Side-chain replacements in an antibody Fv directed at a MerR-family regulator

The surface covered by the binder was a largely helical face of a MerR-family transcriptional regulator from Gammaproteobacteria, possibly a single domain of that protein. It combined exposed tyrosines and aliphatic side chains with hydroxyl groups, positive charges and accessible loop backbone. All structures and binding outcomes described here were computed, and none was measured.

Target sequence: MYTVSQLAQRFQLSRTTLLYYEREGLLLPALRADNGYRWYGEAEVKRLEKIVSYRAYGMSVANILNLLNDTTPRCKRIY

Starting Fv: VH: QVQLVQSGAEVKKPGASVKVSCKASGYTSTDNFINWVRQAPGQGLEWMGLIIPRNGLTNYAQKLQGRVTMTTDTSTSTAYMELRSLRSDDTAVYYCARVDIDLKQIYWGQGTLVTVSS VL: DIQMTQSPSSLSASVGDRVTITCKASQNVYEWLGWYQQKPGKAPKRLIYSASKLDSGVPSRFSGSGSGTEFTLTISNLQPEDFATYYCQQVNGKPNTFGQGTKLEIK

Co-folded model of the target and the binder:
Amino acid sequence: MYTVSQLAQRFQLSRTTLLYYEREGLLLPALRADNGYRWYGEAEVKRLEKIVSYRAYGMSVANILNLLNDTTPRCKRIY
Amino acid sequence: QVQLVQSGAEVKKPGASVKVSCKASGYTSTDNFINWVRQAPGQGLEWMGLIIPRNGLTNYAQKLQGRVTMTTDTSTSTAYMELRSLRSDDTAVYYCARVDIDLKQIYWGQGTLVTVSS
Amino acid sequence: DIQMTQSPSSLSASVGDRVTITCKASQNVYEWLGWYQQKPGKAPKRLIYSASKLDSGVPSRFSGSGSGTEFTLTISNLQPEDFATYYCQQVNGKPNTFGQGTKLEIK
């Protein structure tokens, strides 16, 4: 699990960039701790790897959102 | 190695349309998109827009909105840029630039000169 | 649109010099800025992406820095093949835009 600062350092991004991505719905933390800290897991790391690649080559945040959000989520049922 | 070959130079009159093609040959990934960039004689680069072949999504420069259409034909690995209602200030070299996400490469076409004269 | 303003518009320098080109954005573009080199009659070539990351095959004498609204390209130990026009491009979006260019002439 990564804090926002640790994730930013790993990807050579600013903390401001990661918070902007949260505001735009592009990358959400896995959870918010009781102290307000954001925590990011492996799924968020993999998603950010894709985001950075698309961004580096000029794809807009809106285009990436469209591209990444076309996946159908799994439904959990309790019987 | 990926090569991009663009269609040849064109001379057009004001009010006409032009459609420039950009054909990729060689290995290509499924995760790519194409930018179109133009450059008027003696001037700087101007981004025109992009297209994502996988879903057909486009994003155009505001000043060209309504006059430009970008399309792809995945069966021939060819991208197209059509510019309508041509004006003399549309005289430029038009470049396609294919971004391959998996290979982490940008490939450029050779450029297509479009001359708009009365 | 986000306007990108480069300075200087042109400069002259000698082989071996260190030169700096700056680019200002009218709005925050975060790290989403690239630097391109273009030689006469040729398509552009990207040198730097994400403000400071060197593209594949680009000599290490090229470097980029900055974030937000101010960015620099530095070329150390200038070589004869570095004579070209340089463009910044913001890729934060709405839409992507280039700077007006900086022509580098070698004395």

Binder residues carry H: for the heavy chain or L: for the light chain and are numbered sequentially along each, not by an antibody convention. Target residues have no prefix. In the starting model, the heavy chain lay over Tyr54, Tyr57, Met59 and the helix bearing Asn63, while the light chain covered Leu13, Thr17, Tyr21, Arg55 and Ala56. Each variant was made from the running best, initially the starting Fv, and compared with it.

1. H:Phe33His/H:Ile52Gln/L:Tyr30Trp was predicted to impair binding and was discarded. H:Phe33 had rested against Tyr57 and Met59, H:Ile52 against Met59 and Asn63, and L:Tyr30 against Thr16. The variant could not be placed reliably on the target. More polar neighbours may have suited the methionine poorly, but the replacements could not be judged separately.

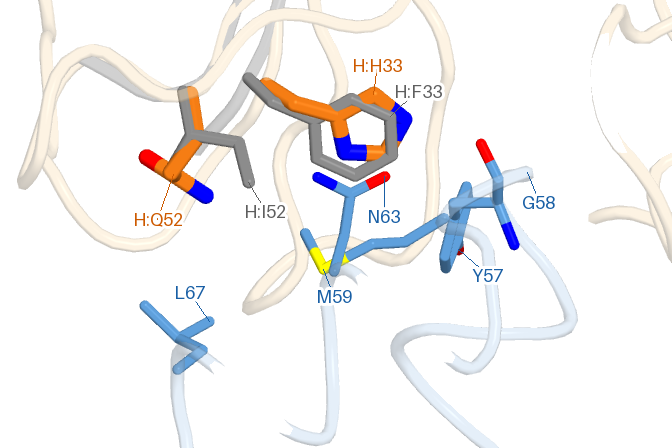
H:Phe33His and H:Ile52Gln laid onto the earlier pose near Tyr57, Met59 and Asn63, with old side chains gray, new ones orange and target residues blue. Each close-up shows one of several predicted models, with close polar atoms joined by dashes; the description keeps to bonds found in a majority of the models.

2. Predicted binding also weakened with H:Asp31Tyr/H:Arg54Trp/H:Val99Tyr, which was dropped. The original residues had hydrogen-bonded to Tyr54, leaned on Leu67 and lain against Tyr57, respectively. Three large rings may have crowded the interface, although no dependable complex emerged to show this.

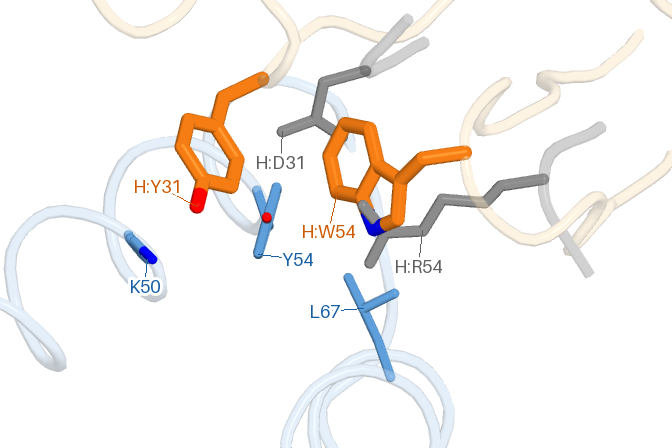
H:Arg54Trp and H:Asp31Tyr with Lys50, Tyr54 and Leu67.

3. The single replacement H:Lys104Val, in CDR-H3, was predicted to impair binding and was not kept. The lysine had hydrogen-bonded to Tyr57 through its backbone, which valine shares, so that contact alone did not explain why the binding mode became uncertain. A β-branched side chain may have disfavoured the loop conformation that presented the bond.

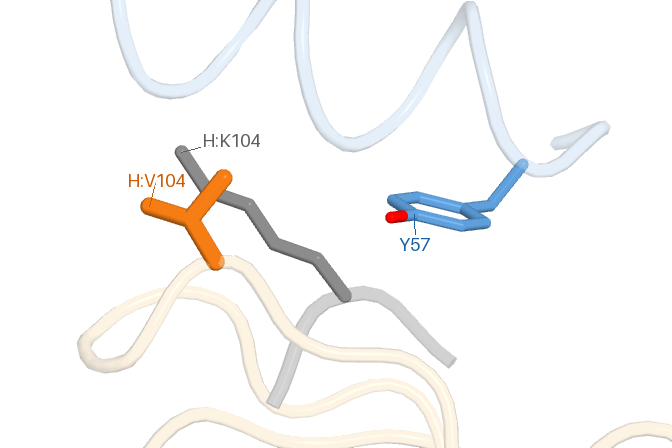
H:Lys104Val beside Tyr57.

4. H:Asp31Ser/H:Gln105Leu/L:Glu31Val was expected to bind less well and was set aside, with its orientation unresolved. H:Asp31 had bonded to Tyr54, whereas H:Gln105 only grazed Tyr57. L:Glu31 had lain against Leu13 and hydrogen-bonded to Thr17 and to both the side chain and backbone of Ser14. Valine cannot reproduce those side-chain bonds, a plausible contribution to the result.

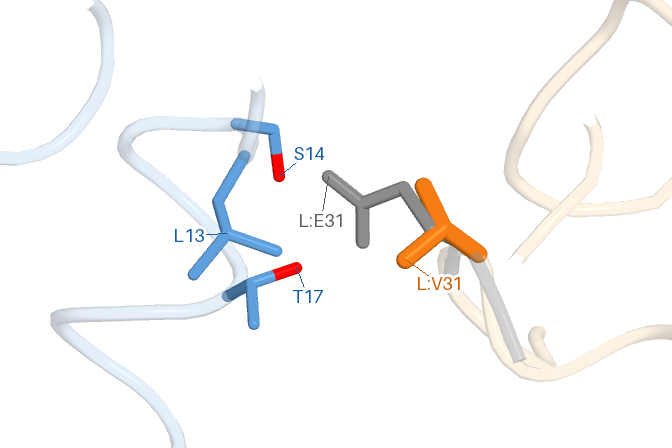
L:Glu31Val laid onto the earlier pose, with Leu13, Ser14 and Thr17.

5. L:Val91Leu left predicted binding essentially unchanged, and valine was retained. The longer side chain in CDR-L3 kept the contact with Gly58 and reached Tyr57. However, the backbone hydrogen bond from this position to Arg55 disappeared, as did the bond between L:Asn96 and the Gly58 backbone. Added packing apparently offset the lost polar contacts.

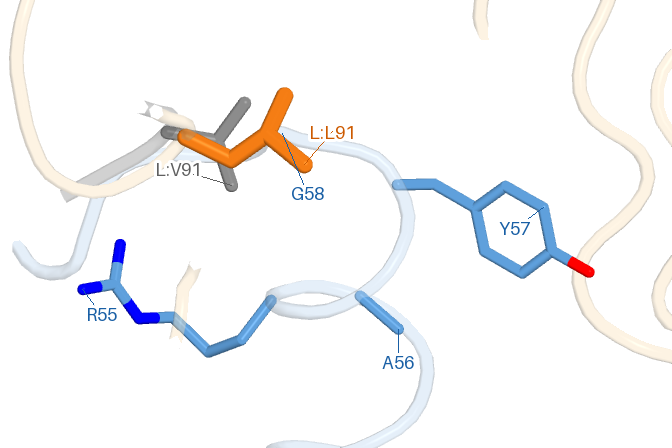
L:Val91Leu with Arg55, Ala56, Tyr57 and Gly58.

6. With L:Glu31Tyr/L:Ser50Thr/L:Val91Arg, the prediction was for impaired binding, and the running best stood. No trustworthy arrangement of the complex was obtained. The variant removed the carboxylate that served Ser14 and Thr17, enlarged a serine that just reached Ala56, and introduced a positive charge near Arg55. Lost hydrogen bonds and charge repulsion were both possible causes.

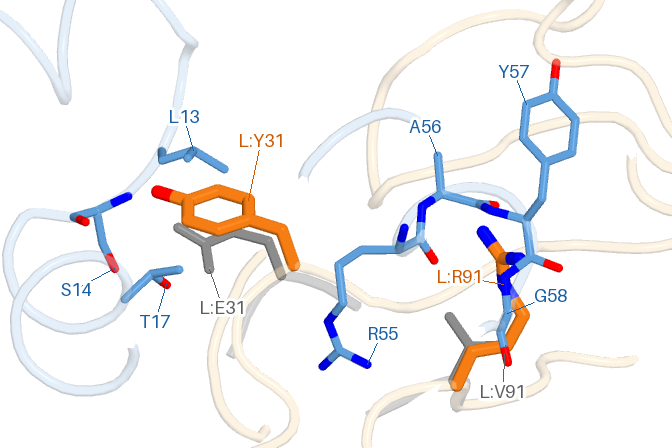
L:Val91Arg and L:Glu31Tyr laid onto the earlier pose, near Ser14, Thr17, Arg55 and Gly58.

7. L:Trp32Glu was predicted to improve binding and became the running best. The CDR-L1 tryptophan had spread across Leu13, Thr17, Tyr21, Val52, Arg55 and Ala56. Glutamate covered only Tyr21 and Arg55, but it preserved the hydrogen bond to the tyrosine and formed a salt bridge with the arginine. Nearby, L:Tyr30 gained a hydrogen bond to Arg23, while L:Asn92 lost one to Arg55. Charge complementarity seemed to be worth more here than broad packing.

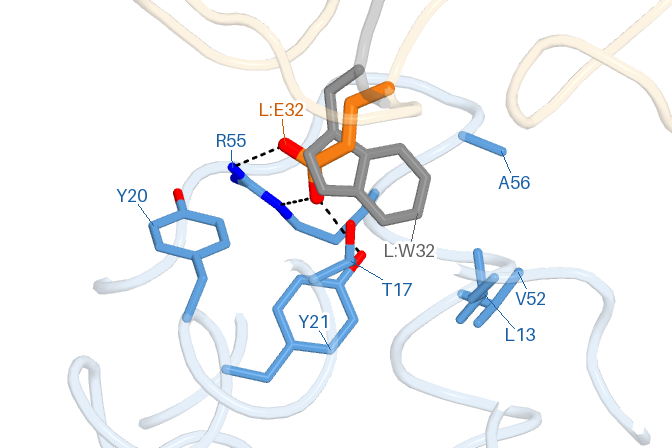
L:Trp32Glu with Leu13, Tyr21, Val52, Arg55 and Ala56.

8. H:Ile52Gln/H:Asp102Gln/L:Tyr30His was predicted to impair binding severely and was rejected. H:Gln52 kept Met59 but lost Asn63, and H:Gln102 gave up the aspartate's marginal contact with Lys50. L:Tyr30 had lain along Thr16, Thr17 and Tyr20 and bonded to Arg23, whereas the shorter histidine merely brushed the first three. The salt bridge from H:Asp31 to Lys50 and the packing of L:Glu32 on Tyr21 also vanished, suggesting that both chains had loosened.

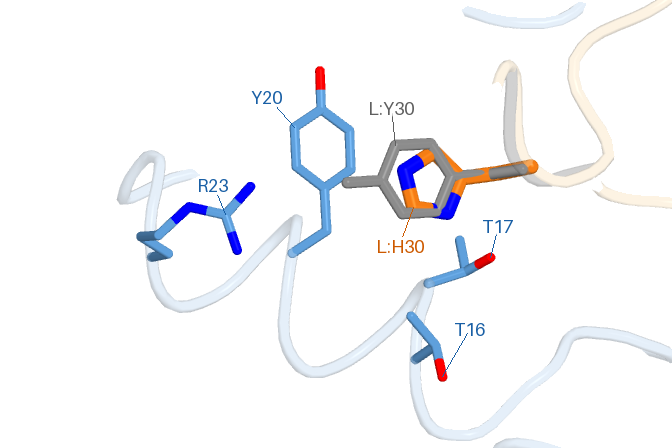
L:Tyr30His with Thr16, Thr17, Tyr20 and Arg23.

9. H:Ile101Lys weakened predicted binding and was not adopted. The CDR-H3 isoleucine had fitted against Ser53, Tyr54 and Tyr57, of which lysine retained only Tyr54. H:Asp31 also lost its salt bridge to Lys50 and its hold on Tyr54. A flexible cation was probably a poor match for an aromatic patch with a target lysine nearby.

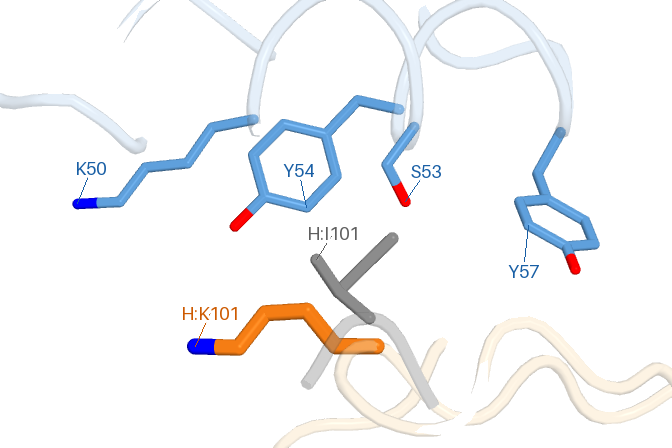
H:Ile101Lys with Lys50, Ser53, Tyr54 and Tyr57.

10. H:Ile52Leu made no appreciable difference to predicted binding, so isoleucine stayed. Both isomers packed against Met59, with leucine touching Leu67 in place of Asn63. This CDR-H2 position appeared to tolerate a change in hydrophobic shape.

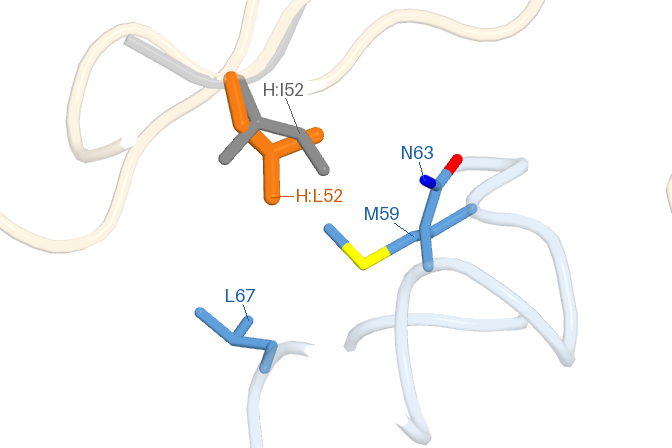
H:Ile52Leu with Met59, Asn63 and Leu67.

11. Predicted binding was about the same with H:Thr30Lys, which was not carried forward. Neither side chain at this CDR-H1 position made a persistent contact with the target, so the added charge presumably remained in solvent.

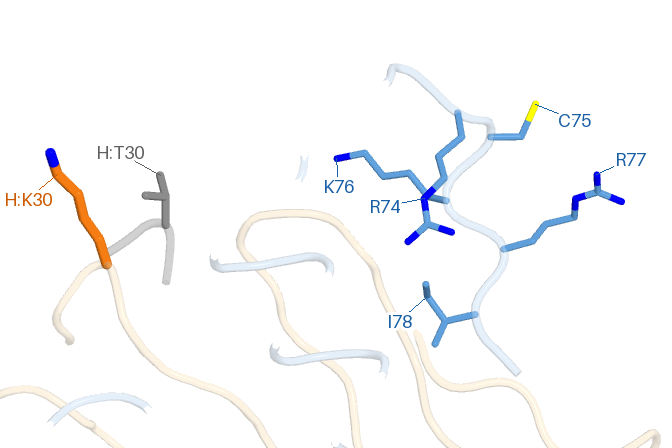
H:Thr30Lys with the target segment from Arg74 to Ile78.

12. For H:Arg54Lys/H:Gln105Gly/L:Glu32Trp, a large loss of binding was predicted, and the variant was discarded. Both heavy-chain positions remained peripheral, the first skimming Leu67 instead of Asp70 and the second still just reaching Tyr57. The restored tryptophan recovered most of its packing and L:Asn92 regained its bond to Arg55, but the salt bridge to Arg55 and the bond from L:Tyr30 to Arg23 were lost. This agreed with variant 7, although the heavy-chain replacements may have added to the loss.

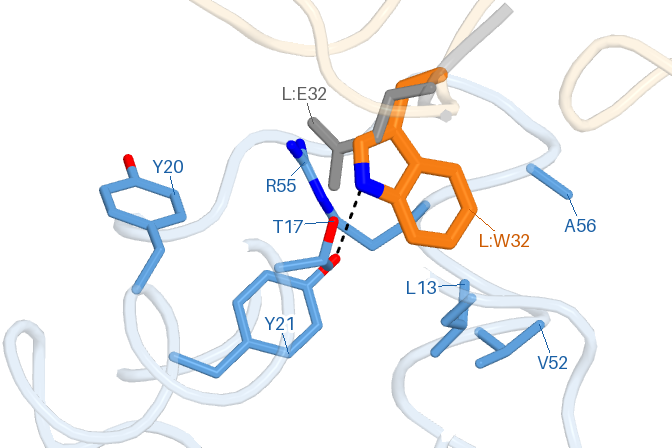
L:Glu32Trp with Leu13, Tyr21, Val52, Arg55 and Ala56.

13. H:Ile101Val/L:Tyr30Gly/L:Tyr49Ile was predicted to impair binding greatly and went no further. Every replacement shrank a packing residue: H:Ile101 on the Tyr54 and Tyr57 patch, L:Tyr30 on the Thr16 to Tyr20 stretch, and the framework residue L:Tyr49 on Ala56. The variant found no convincing position on the target, perhaps because so much contact surface was removed at once.

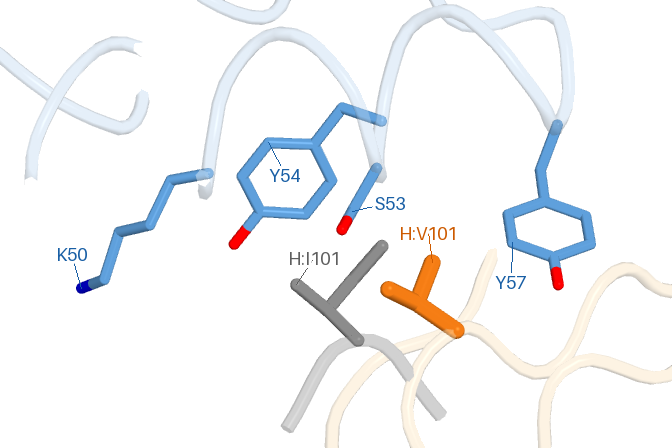
H:Ile101Val with Lys50, Ser53, Tyr54 and Tyr57.

14. H:Thr30Ile had a neutral effect on predicted binding, and threonine was kept. Like threonine and lysine, isoleucine formed no lasting contact. In this pose, the position seemed indifferent to both charge and hydrophobicity.

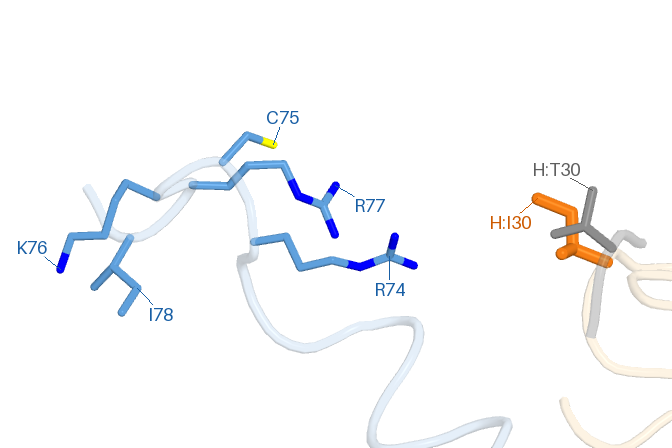
H:Thr30Ile with the target segment from Arg74 to Ile78.

15. H:Arg54Lys/H:Asp102His/L:Tyr30Asn was computed to bind more weakly and was dropped. H:Lys54 again exchanged a glancing contact with Asp70 for one with Leu67, and H:His102 lost touch with Lys50. L:Asn30 only grazed Thr16 and Thr17, leaving Tyr20 and Arg23 unengaged. As in variant 8, H:Asp31 lost its salt bridge and L:Glu32 its packing on Tyr21. Both variants replaced L:Tyr30 and H:Asp102, so either position could have been responsible.

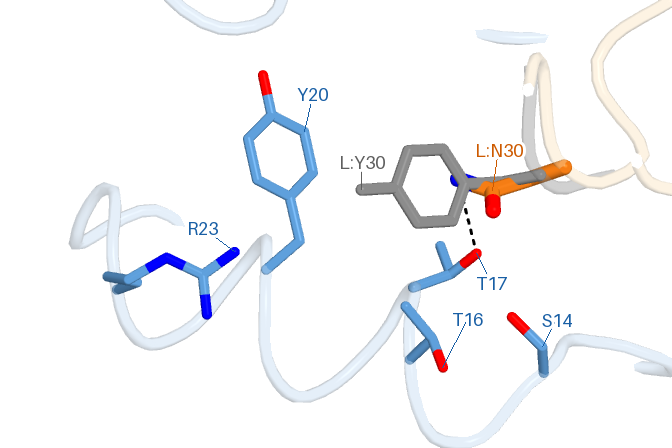
L:Tyr30Asn with Thr16, Thr17, Tyr20 and Arg23.

16. H:Phe33Trp/H:Ile101Trp/H:Gln105Arg was predicted to impair binding substantially and was rejected. All three original residues had bordered Tyr57, with H:Phe33 also covering Met59 and H:Ile101 covering Ser53 and Tyr54. Two indoles and an arginine may have overfilled this region, but the modelled complex was too uncertain to locate any clash.

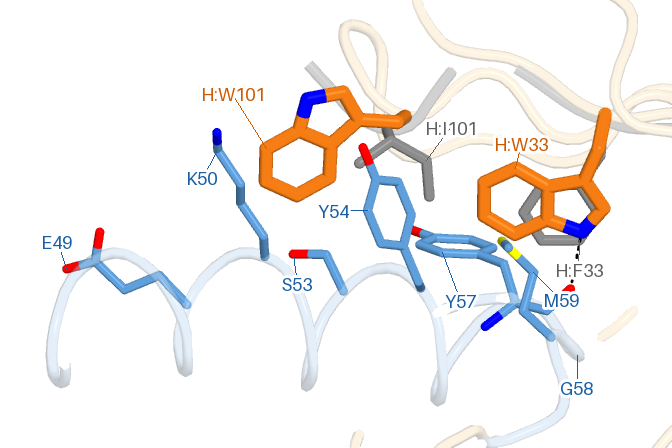
H:Phe33Trp and H:Ile101Trp with Ser53, Tyr54, Tyr57 and Met59.

17. An improvement in binding was predicted for L:Ser50Tyr, which became the running best. The CDR-L2 serine had scarcely reached Val52 and Ala56. Tyrosine packed against both, extended to Leu13 and Arg55, and hydrogen-bonded to Tyr21. L:Glu32 ceased to pack on Arg55 but kept its salt bridge. The ring occupied much of the surface once covered by L:Trp32, probably restoring hydrophobic contact without sacrificing the charge pair.

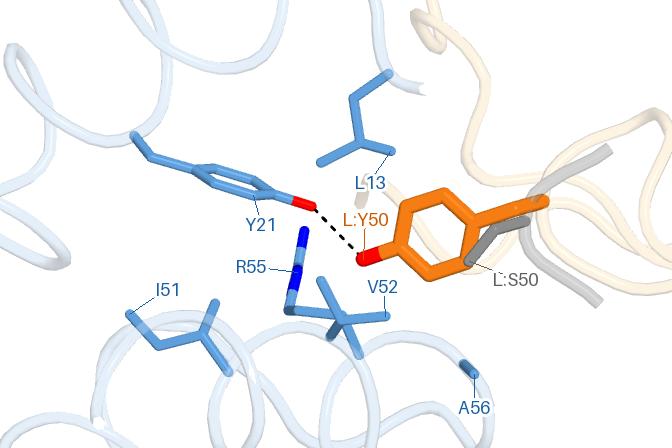
L:Ser50Tyr with Leu13, Tyr21, Val52, Arg55 and Ala56.

18. H:Leu50Asp/H:Ile52Phe/L:Asp55Glu was predicted to improve binding and was adopted. H:Asp50 skimmed only Gly58, where leucine had also brushed Met59 and Asn63. H:Phe52 packed on Met59 and Asn63 but gave up the isoleucine's contact with Leu67, and neither acid at L:55 engaged the target steadily. The pose shifted: H:Asp31 left Lys50 and Tyr54 for Arg74, while H:Ser29 met Lys76 and H:Tyr27 met Ile78. These new contacts with the target's C-terminal loop may explain the gain, which could not be assigned to any one replacement.

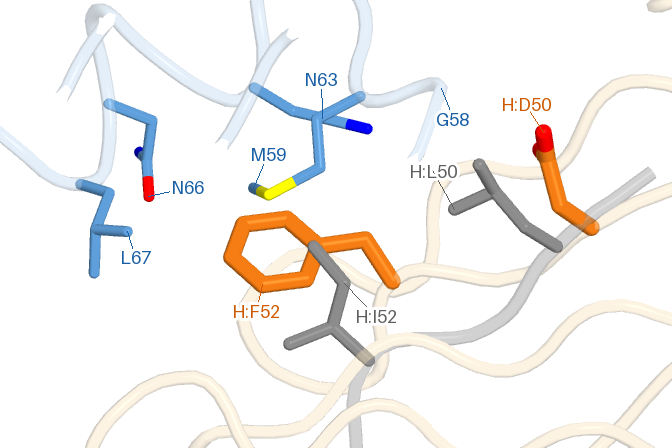
H:Ile52Phe and H:Leu50Asp with Gly58, Met59, Asn63 and Leu67.

Variant 18 was the best design overall, combining L:Trp32Glu, L:Ser50Tyr and H:Leu50Asp/H:Ile52Phe/L:Asp55Glu. Its interface was modelled with confidence, and its predicted binding was far better than that of the starting Fv.

Final Fv: VH: QVQLVQSGAEVKKPGASVKVSCKASGYTSTDNFINWVRQAPGQGLEWMGDIFPRNGLTNYAQKLQGRVTMTTDTSTSTAYMELRSLRSDDTAVYYCARVDIDLKQIYWGQGTLVTVSS VL: DIQMTQSPSSLSASVGDRVTITCKASQNVYEELGWYQQKPGKAPKRLIYYASKLESGVPSRFSGSGSGTEFTLTISNLQPEDFATYYCQQVNGKPNTFGQGTKLEIK

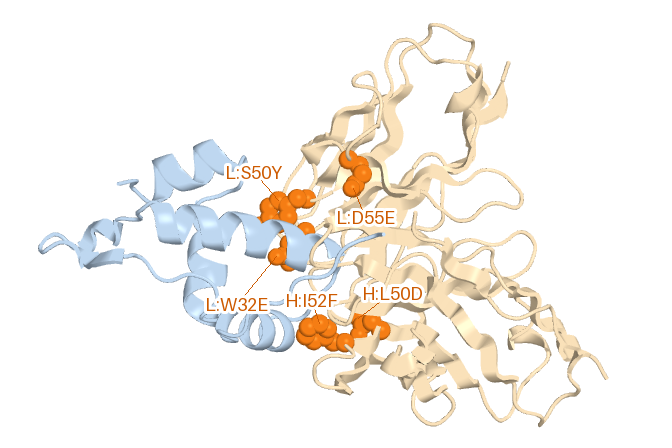
The whole final complex, with the target pale blue, the binder pale orange and side chains that differ from the start as orange spheres.

On the light-chain side, the predictions favoured a carboxylate at L:32 to pair with Arg55 and Tyr21, and a tyrosine at L:50 to cover Leu13 and Val52 while also bonding to Tyr21. Each preference was supported by a single replacement. They also favoured keeping L:Glu31 at Ser14 and Thr17 and the ring of L:Tyr30 along Thr16, Thr17 and Tyr20, although these positions were only changed alongside others.

On the heavy-chain side, the favoured arrangement was hydrophobic packing around Tyr54, Tyr57 and Met59, supplied by H:Phe33, H:Val99, H:Ile101, H:Ile106 and an aliphatic or aromatic residue at H:52. H:Lys104 held Tyr57 through its backbone. At the rim of the final model, H:Asp31 formed a salt bridge with Arg74 and H:Arg54 formed one with Asp70, though the latter binder residue also lay close to the like charge of Arg74.

The predictions argued against lysine at H:101, valine at H:104 and a return to tryptophan at L:32. Less specifically, they disfavoured adding several bulky side chains to the heavy-chain interface together, or trimming several packing residues at once. Overall, they favoured a closely fitted hydrophobic centre around Tyr57 and Met59, flanked by acidic side chains placed to meet the target's arginines and hydroxyl groups.